# Fitting a minibinder to a phage protein

A lone tyrosine stood out at the binding site on this target, a phage protein from Monoglobus pectinilyticus. The site was otherwise made largely of greasy and small polar side chains on strands and loops. The binder was a helical protein of 88 residues.

Target sequence: MIDMTEFTRAVKRVAVQAVKETVPANAVFGTVVSTEPLQIDVGYEKPIYGELLILPSSFRKNTYTTTSGGNPSHTHTIEIDNSLKMGDKVALLKMQGGQRHIVLGVV

Starting binder: SAAEDVYLAAKLVLGRQLKKGRNIEAAQTALNIARLLAENEEFKLSKGMKKLIRKVLRIAKKREPDSPVIDQIIAQFEEIVDAADDDD

Modelled complex:
Amino acid sequence: MIDMTEFTRAVKRVAVQAVKETVPANAVFGTVVSTEPLQIDVGYEKPIYGELLILPSSFRKNTYTTTSGGNPSHTHTIEIDNSLKMGDKVALLKMQGGQRHIVLGVV
Amino acid sequence: SAAEDVYLAAKLVLGRQLKKGRNIEAAQTALNIARLLAENEEFKLSKGMKKLIRKVLRIAKKREPDSPVIDQIIAQFEEIVDAADDDD
């Protein structure tokens, strides 16, 4: 059954548009200003570091192993350096309590 | 709510990465989010989030069909989903 009223259709369209254009209040963006130790500047008085940063373990040099018969069939080990680097622009999720931040990924 | 914020933040980051053609990065980011939510008692890995992550992984795989890295990421994600669906 197709939408039967123009009011309902208009409300639905406005709601979809608002969601697509909204940036979540808990999402913040920052820049890596130090890697050892990891520090991320998000515009606060001081960079976020130490126990206030939650860094998923994949942000490191990762080793991927395969014995695929595809185009890289003679490749057994692939290393990809997923570590954060100086100047990387990152998205972070601000945790409840407002202090800890989770690194989501490089944007 | 916090769950809605996580979903929207994930959608924003993953969409941006895919728009820039960063397929392996998008796949890895999607896996990171799945692990974070599966390990957090307050934020379950919801049906909506699984659907978003699967969509991102499918796009990455379609763009780089011979990538062993993306294949391994997909396998790890499915392991997380299997563990999260366990009611025991």

All structures here were predicted, and every binding outcome was computed from them, not measured. Each mutant carried edits to the running best binder, initially the starting one, and was compared with it.

## Mutant 1: Leu12 to Tyr

Let's talk about Leu12 to Tyr. It helped predicted binding and was carried forward. In the binder's first helix, both leucine and tyrosine lay against target Phe29. The partner was unchanged, so the benefit may have come from an aromatic ring suiting another ring better.

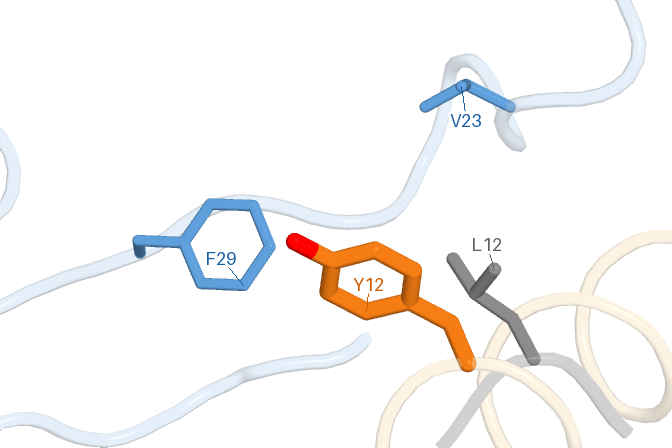
Leu12 to Tyr beside target Val23 and Phe29, with the old side chain gray, the new one orange and target residues blue. Here and below, any dashes link polar atoms that lie close in one sampled model; the description keeps to bonds found in a majority of the models.

## Mutant 2: Arg22 to Ile

Under Arg22 to Ile, predicted binding was worse. From a binder loop, arginine had hydrogen-bonded to the backbone of target Val106 and Val107. Isoleucine has no side-chain donor and found no lasting contact, which probably explained the loss.

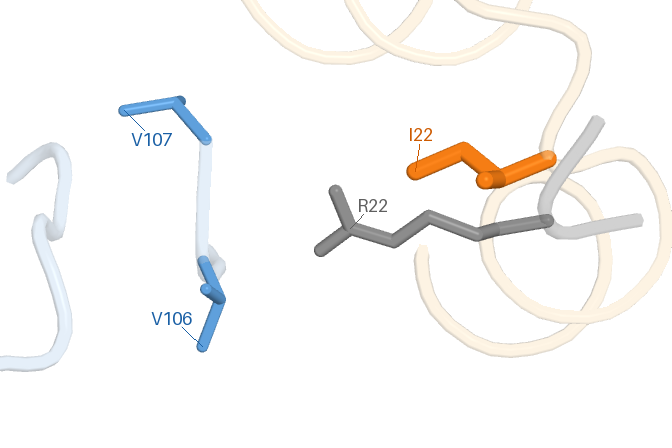
Arg22 to Ile near target Val106 and Val107.

## Mutant 3: Gln28 to Met

With Gln28 to Met in place, predicted binding fell. This second-helix glutamine had rested on target Ser58 and hydrogen-bonded to target Tyr64. Methionine lay against target Tyr64 and Asn82 instead, but nonpolar contact apparently could not replace the amide's bond.

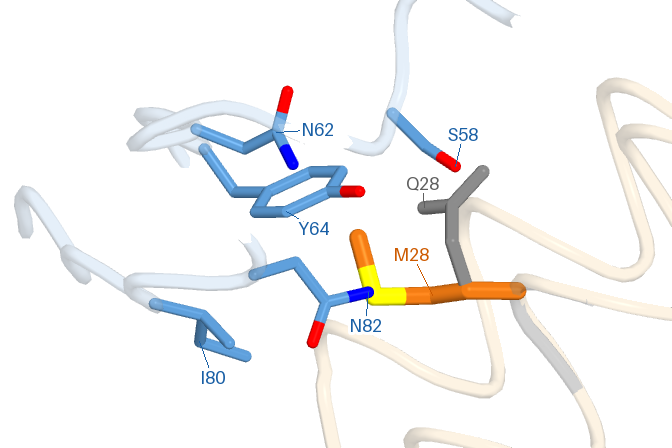
Gln28 to Met near target Ser58, Tyr64 and Asn82, with the old binder overlaid on the new pose.

## Mutant 4: Asn32 to Ala

The Asn32 to Ala variant lost predicted affinity. In the second helix, asparagine had leaned on target Pro56 and hydrogen-bonded to target Ser58. The alanine mutant could not be placed reliably, leaving it unclear whether the missing bond was responsible.

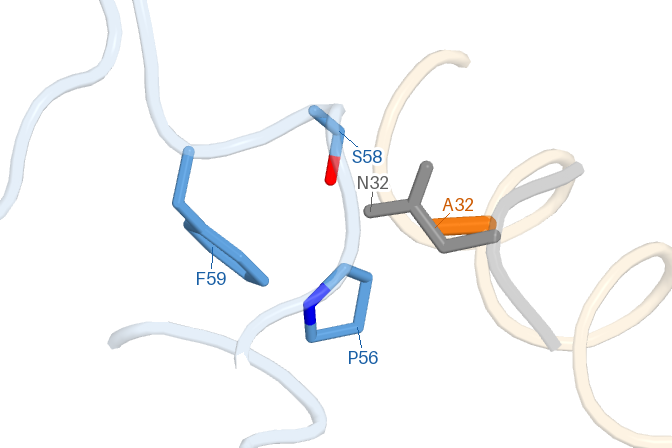
Asn32 to Ala near target Pro56, Ser58 and Phe59.

## Mutant 5: Pro68 to Val

The effect of Pro68 to Val on predicted binding was about neutral, and proline stayed. Both residues met target Thr66 from the fourth helix, suggesting that either compact nonpolar group would serve. Elsewhere, binder Lys20 lost its hydrogen bond to the target's Val107 backbone.

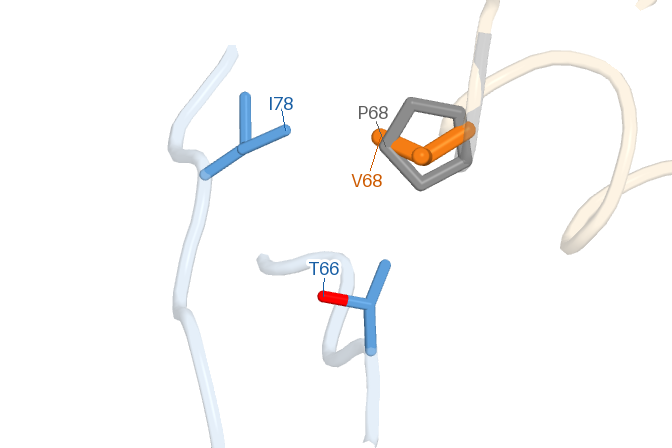
Pro68 to Val near target Thr66 and Ile78.

## Mutant 6: Ala9 to Ser, Pro68 to Ser, Ile73 to Met

Consider Ala9 to Ser, Pro68 to Ser and Ile73 to Met. Together they hurt predicted binding. Position 9, in the first helix, only grazed the target either way. In the fourth helix, position 68 left target Thr66, and position 73 lost its light touch on target Tyr64.

The binder shifted, breaking its Gln28 bond to target Tyr64 and its Val69 contact with target Ile78. That end of the interface seemed to loosen, though no single edit could be blamed.

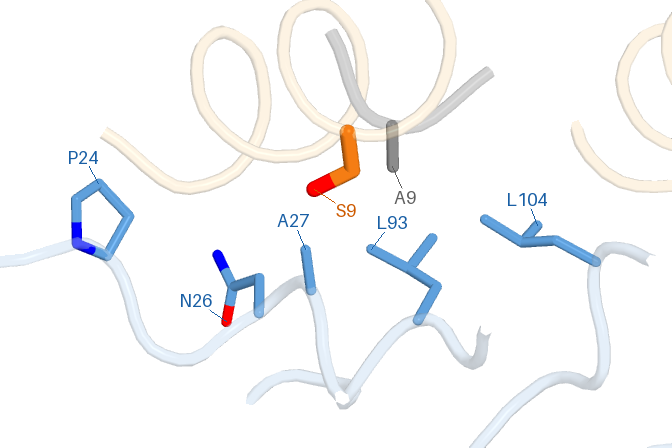
Ala9 to Ser near target Pro24, Asn26, Ala27, Leu93 and Leu104.

## Mutant 7: Val6 to Ile, Ala10 to Ser, Asn32 to Gly

Under Val6 to Ile, Ala10 to Ser and Asn32 to Gly, predicted binding was far better, and all three were carried forward. In the first helix, isoleucine kept valine's contact with target Leu93, while serine brushed target Leu104, where alanine had made no lasting contact. Glycine gave up the hydrogen bond to target Ser58 and only skimmed it and target Pro56, so that bond was evidently dispensable here.

Elsewhere, binder Gln28 traded target Ser58 for Asn82, binder Phe43 met target Ile102, and binder Ile73 settled on target Tyr64. Removing the side chain at 32 may have let the binder seat better, but the credit belonged to the set.

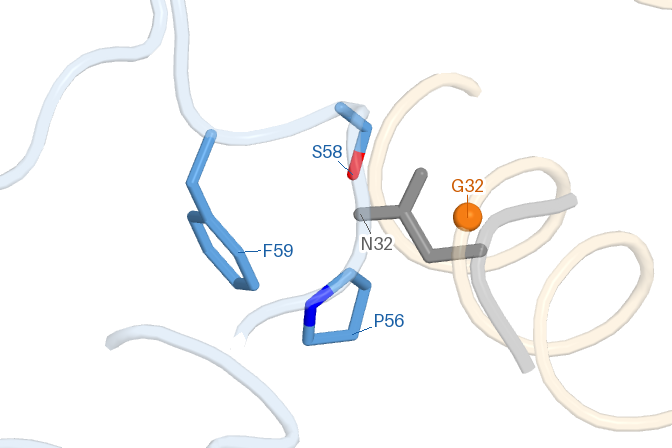
Asn32 to Gly near target Pro56, Ser58 and Phe59.

## Mutant 8: Ser10 to Phe

With Ser10 to Phe in place, predicted binding fell sharply. Serine had just reached target Leu104, and the phenylalanine mutant had no dependable placement. Despite the greasy neighbor, there was probably too little room for a ring.

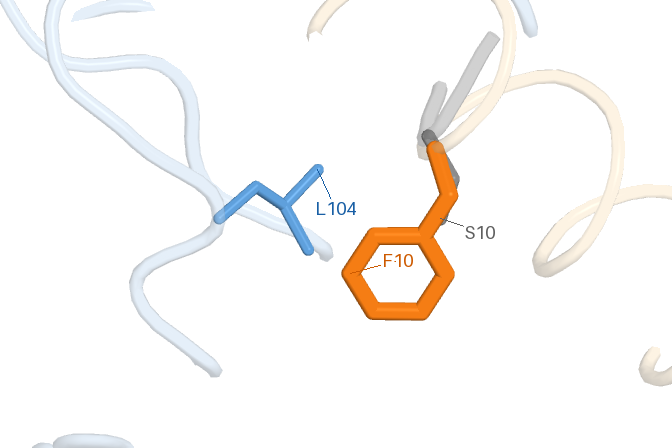
Ser10 to Phe beside target Leu104.

## Mutant 9: Ala9 to Arg, Thr29 to Val, Gln72 to Met

The variant with Ala9 to Arg, Thr29 to Val and Gln72 to Met lost much of its predicted affinity, and its position was uncertain. Alanine had rested on target Pro24, and the second-helix threonine had grazed target Leu104 and Gly105. The fourth-helix glutamine had lain on target Tyr64 while hydrogen-bonding to the target's Thr65 backbone. A charge in nonpolar surroundings or the loss of that amide could each have been costly.

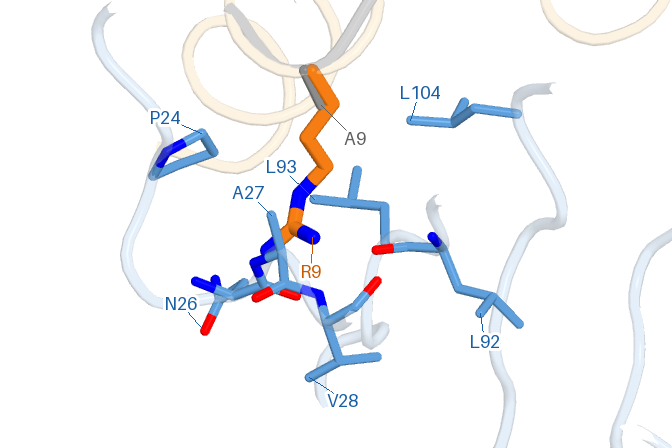
Ala9 to Arg near target Pro24, Leu93 and Leu104, with the variant overlaid on the earlier pose.

## Mutant 10: Ala9 to Phe

The effect of Ala9 to Phe on predicted binding was roughly neutral, so alanine stayed. Where alanine had met target Pro24, the ring spread over a patch that also included target Val23, Phe29, Leu93 and Leu104. Binder Ile6 reached target Ile102, while binder Arg22 lost its bond to target Val106. Bulk fitted here, but more contact did not guarantee a gain.

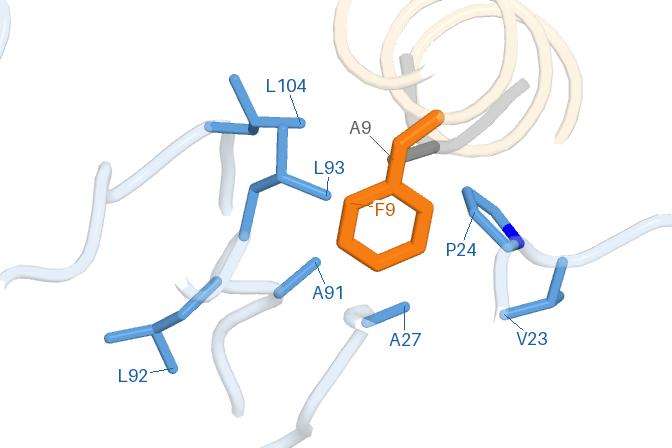
Ala9 to Phe among target Val23, Pro24, Leu93 and Leu104.

## Mutant 11: Ile6 to Tyr, Val13 to Tyr, Phe43 to Val

Next came Ile6 to Tyr, Val13 to Tyr and Phe43 to Val. They badly hurt predicted binding, leaving no reliable binding mode. Isoleucine had covered target Leu93, the first-helix valine had nestled against target Leu104, Gly105 and Val107, and the loop phenylalanine had covered target Met95 and Ile102. The tyrosines may have crowded the interface while the new valine left a gap, but these effects could not be separated.

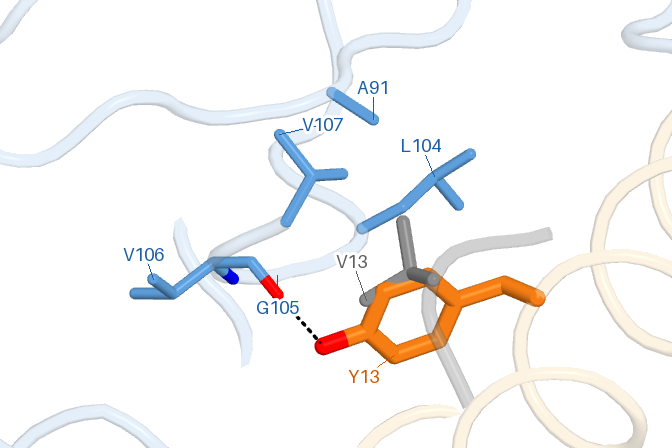
Val13 to Tyr near target Leu104, Gly105 and Val107.

## Mutant 12: Ser10 to Asp, Gln17 to Pro, Leu36 to Tyr

Under Ser10 to Asp, Gln17 to Pro and Leu36 to Tyr, predicted binding was far worse, with no trustworthy placement. Aspartate put a charge where serine had brushed target Leu104. Proline, which disrupts helices, replaced a first-helix glutamine bonded to the target's Val106 backbone. Tyrosine enlarged a second-helix leucine that had fitted against target Ile54 and Ile102. Any of these might have done the damage.

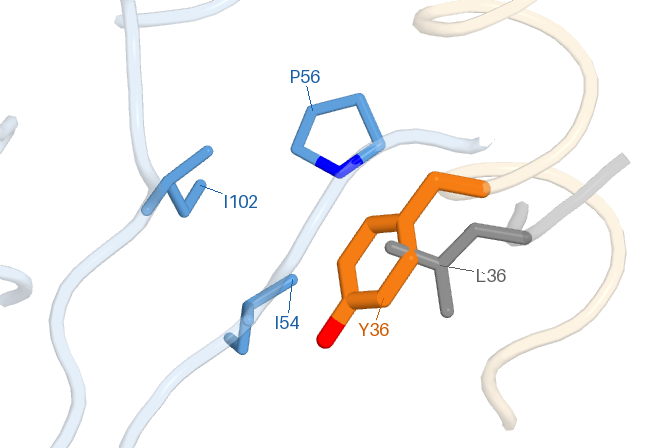
Leu36 to Tyr near target Ile54, Pro56 and Ile102.

## Mutant 13: Ala2 to Met

With Ala2 to Met in place, predicted binding rose, and the edit was carried forward. At the start of the first helix, alanine had made no lasting contact, whereas the longer methionine reached target Met95. Binder Ile6 also gained target Ile102, although binder Arg22 lost its bond to target Val106. Extending the nonpolar interface at its edge plausibly supplied the gain.

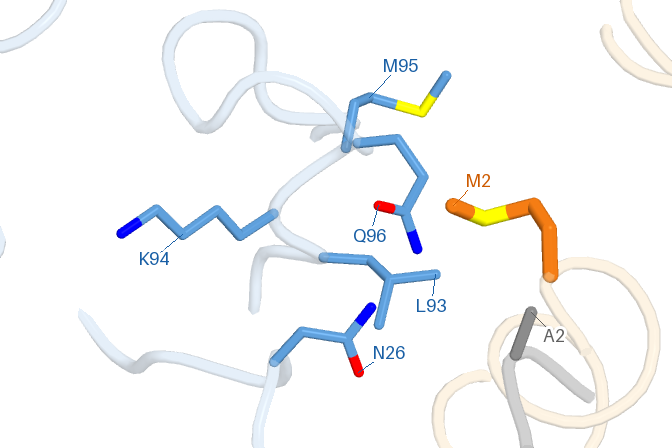
Ala2 to Met near target Leu93, Met95 and Gln96.

## Mutant 14: Ser10 to Tyr, Tyr12 to Leu, Arg35 to Leu

The variant with Ser10 to Tyr, Tyr12 to Leu and Arg35 to Leu lost a great deal of predicted affinity. The new tyrosine pressed on target Leu104, which serine had only brushed, and binder Met2 gained target Gln96. Position 12, formerly against target Val23 and Phe29, now just grazed the latter. Position 35, in the second helix, skimmed target Ser57 either way. Earlier single edits made both the ring added at 10 and the ring removed at 12 likely contributors.

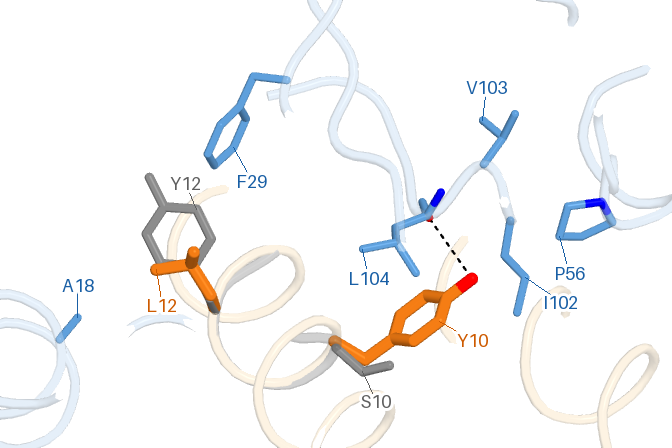
Tyr12 to Leu and Ser10 to Tyr near target Phe29 and Leu104, with the old binder overlaid on the new pose.

## Mutant 15: Val13 to Leu

The effect of Val13 to Leu on predicted binding was a large reduction. Leucine kept valine's partners, target Leu104, Gly105 and Val107. Binder Arg16, Arg22 and Gln28 even gained contacts, but binder Ile6 left target Ile102 and binder Leu36 left target Ile54. The longer side chain may have wedged the surfaces apart, at the expense of nonpolar packing elsewhere.

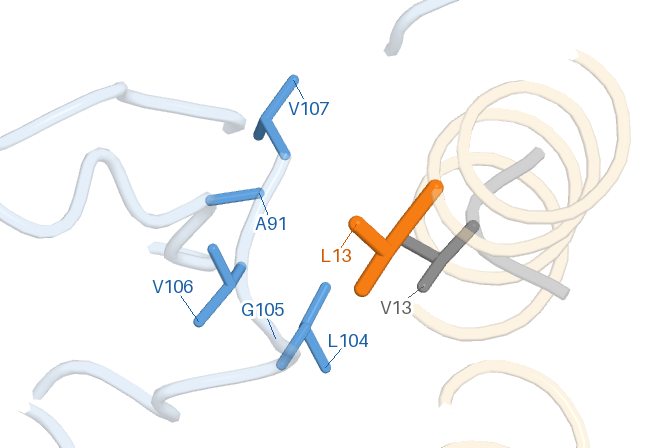
Val13 to Leu against target Leu104, Gly105 and Val107.

## Mutant 16: Leu8 to Tyr

Now take Leu8 to Tyr. It left predicted binding essentially unchanged and was not kept. Both side chains rested on target Pro24 from the first helix. Aromatic rings often stack well on proline, but leucine apparently served equally well.

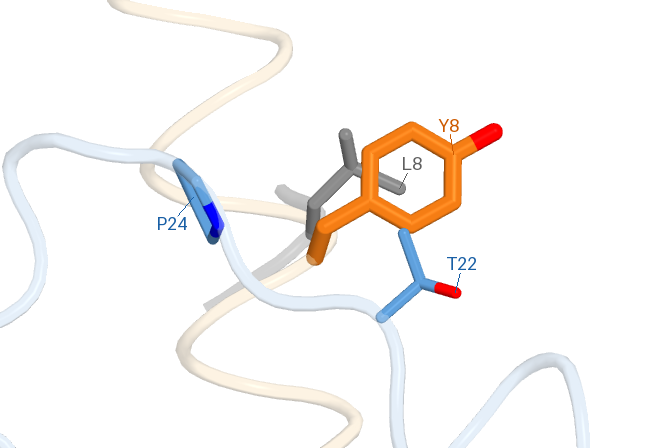
Leu8 to Tyr near target Thr22 and Pro24.

## Mutant 17: Glu25 to Asp, Gln28 to Asp, Phe43 to Pro

Under Glu25 to Asp, Gln28 to Asp and Phe43 to Pro, predicted binding was far worse, and the binder's position was unresolved. The second-helix glutamate had only grazed target Asn82 and Val106. Glutamine had bonded to target Tyr64 and rested on target Asn82, and phenylalanine had covered target Met95 and Ile102. Shortening these last two seemed the likelier cause, though neither edit was tested alone.

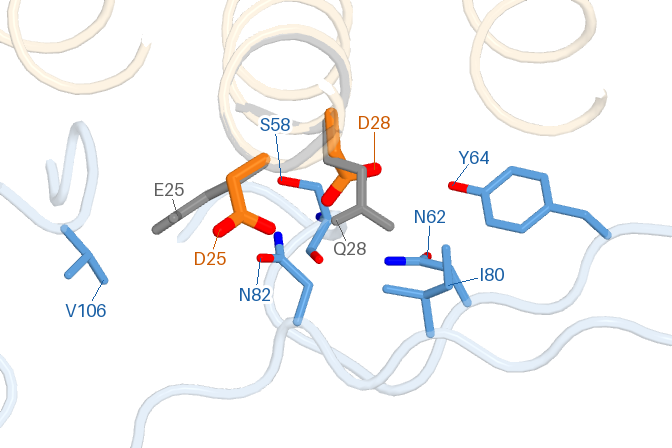
Gln28 to Asp and Glu25 to Asp near target Tyr64, Asn82 and Val106, with the variant overlaid on the earlier pose.

## Mutant 18: Arg16 to Gln, Ile24 to Ser, Val69 to Glu

With Arg16 to Gln, Ile24 to Ser and Val69 to Glu in place, predicted binding fell. Position 16, in the first helix, lost a faint contact with target Val107, and position 24, in the second, left target Ile80. In the fourth, valine had touched target Tyr64, Ile78 and Ile80, but glutamate kept only the last.

Binder Gln28 and Ile73 also let go of target Tyr64, although binder Arg22 regained its bond to target Val106. Polar replacements probably suited this greasy patch poorly.

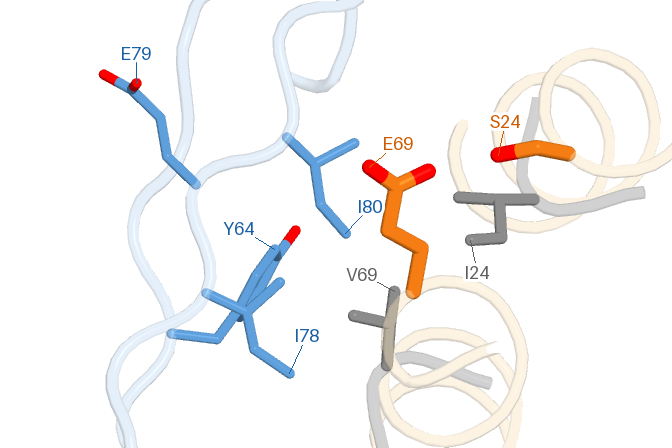
Val69 to Glu and Ile24 to Ser near target Tyr64, Ile78 and Ile80.

## Mutant 19: Leu36 to Asn

The Leu36 to Asn variant lost much of its predicted affinity and could not be positioned with any certainty. Leucine had rested on target Ile54. Asparagine is similar in size but polar, and an isoleucine side chain offers no hydrogen-bonding partner, so chemistry was the likely problem.

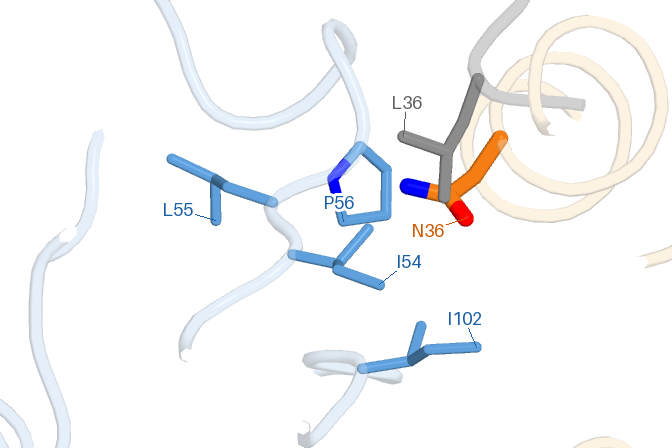
Leu36 to Asn near target Ile54, Pro56 and Ile102.

## What the target wants

Mutant 13 was the best design overall, with a confidently modelled interface and far better predicted binding than the start. It carried Ala2 to Met, Val6 to Ile, Ala10 to Ser, Leu12 to Tyr and Asn32 to Gly.

Final binder: SMAEDIYLASKYVLGRQLKKGRNIEAAQTALGIARLLAENEEFKLSKGMKKLIRKVLRIAKKREPDSPVIDQIIAQFEEIVDAADDDD

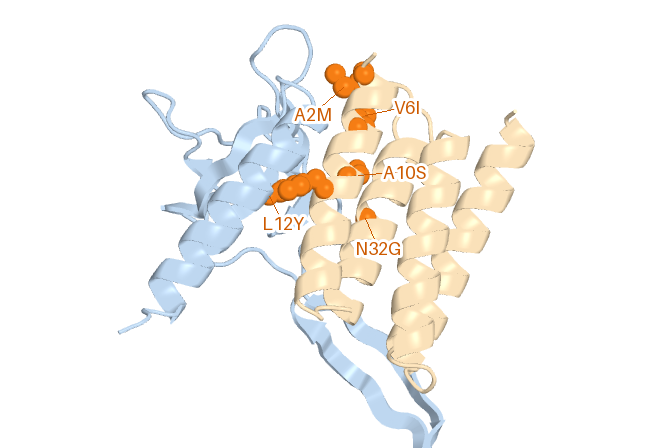
The final complex, with the target pale blue, the binder pale orange and side chains changed from the start as orange spheres.

The predictions favored a well-fitted nonpolar face: binder Met2 on target Met95, Tyr12 on target Val23 and Phe29, a compact Val13 against target Leu104, Gly105 and Val107, and Leu36 on target Ile54. With evidence only from combined edits, they also favored Ile6 and Phe43 around target Ile102, greasy residues at 24, 69 and 73 around target Tyr64 and Ile80, and small residues at 10 and 32.

Among polar residues, they favored keeping binder Gln28 for its bond to target Tyr64, and Arg22, although its backbone bonds came and went. The final model also had binder Gln17, Lys20 and Gln72 bonded to target backbone, Asp5 bonded to target Asn26, and Glu42 in a salt bridge with target Arg100, none tested by a single edit.

Binder positions 8, 9 and 68 each accepted a different hydrophobic residue without predicted gain. The predictions argued against rings at 10, extra bulk at 13, alanine at 32, nonpolar replacements at 22 and 28, and polar side chains facing the target's isoleucines.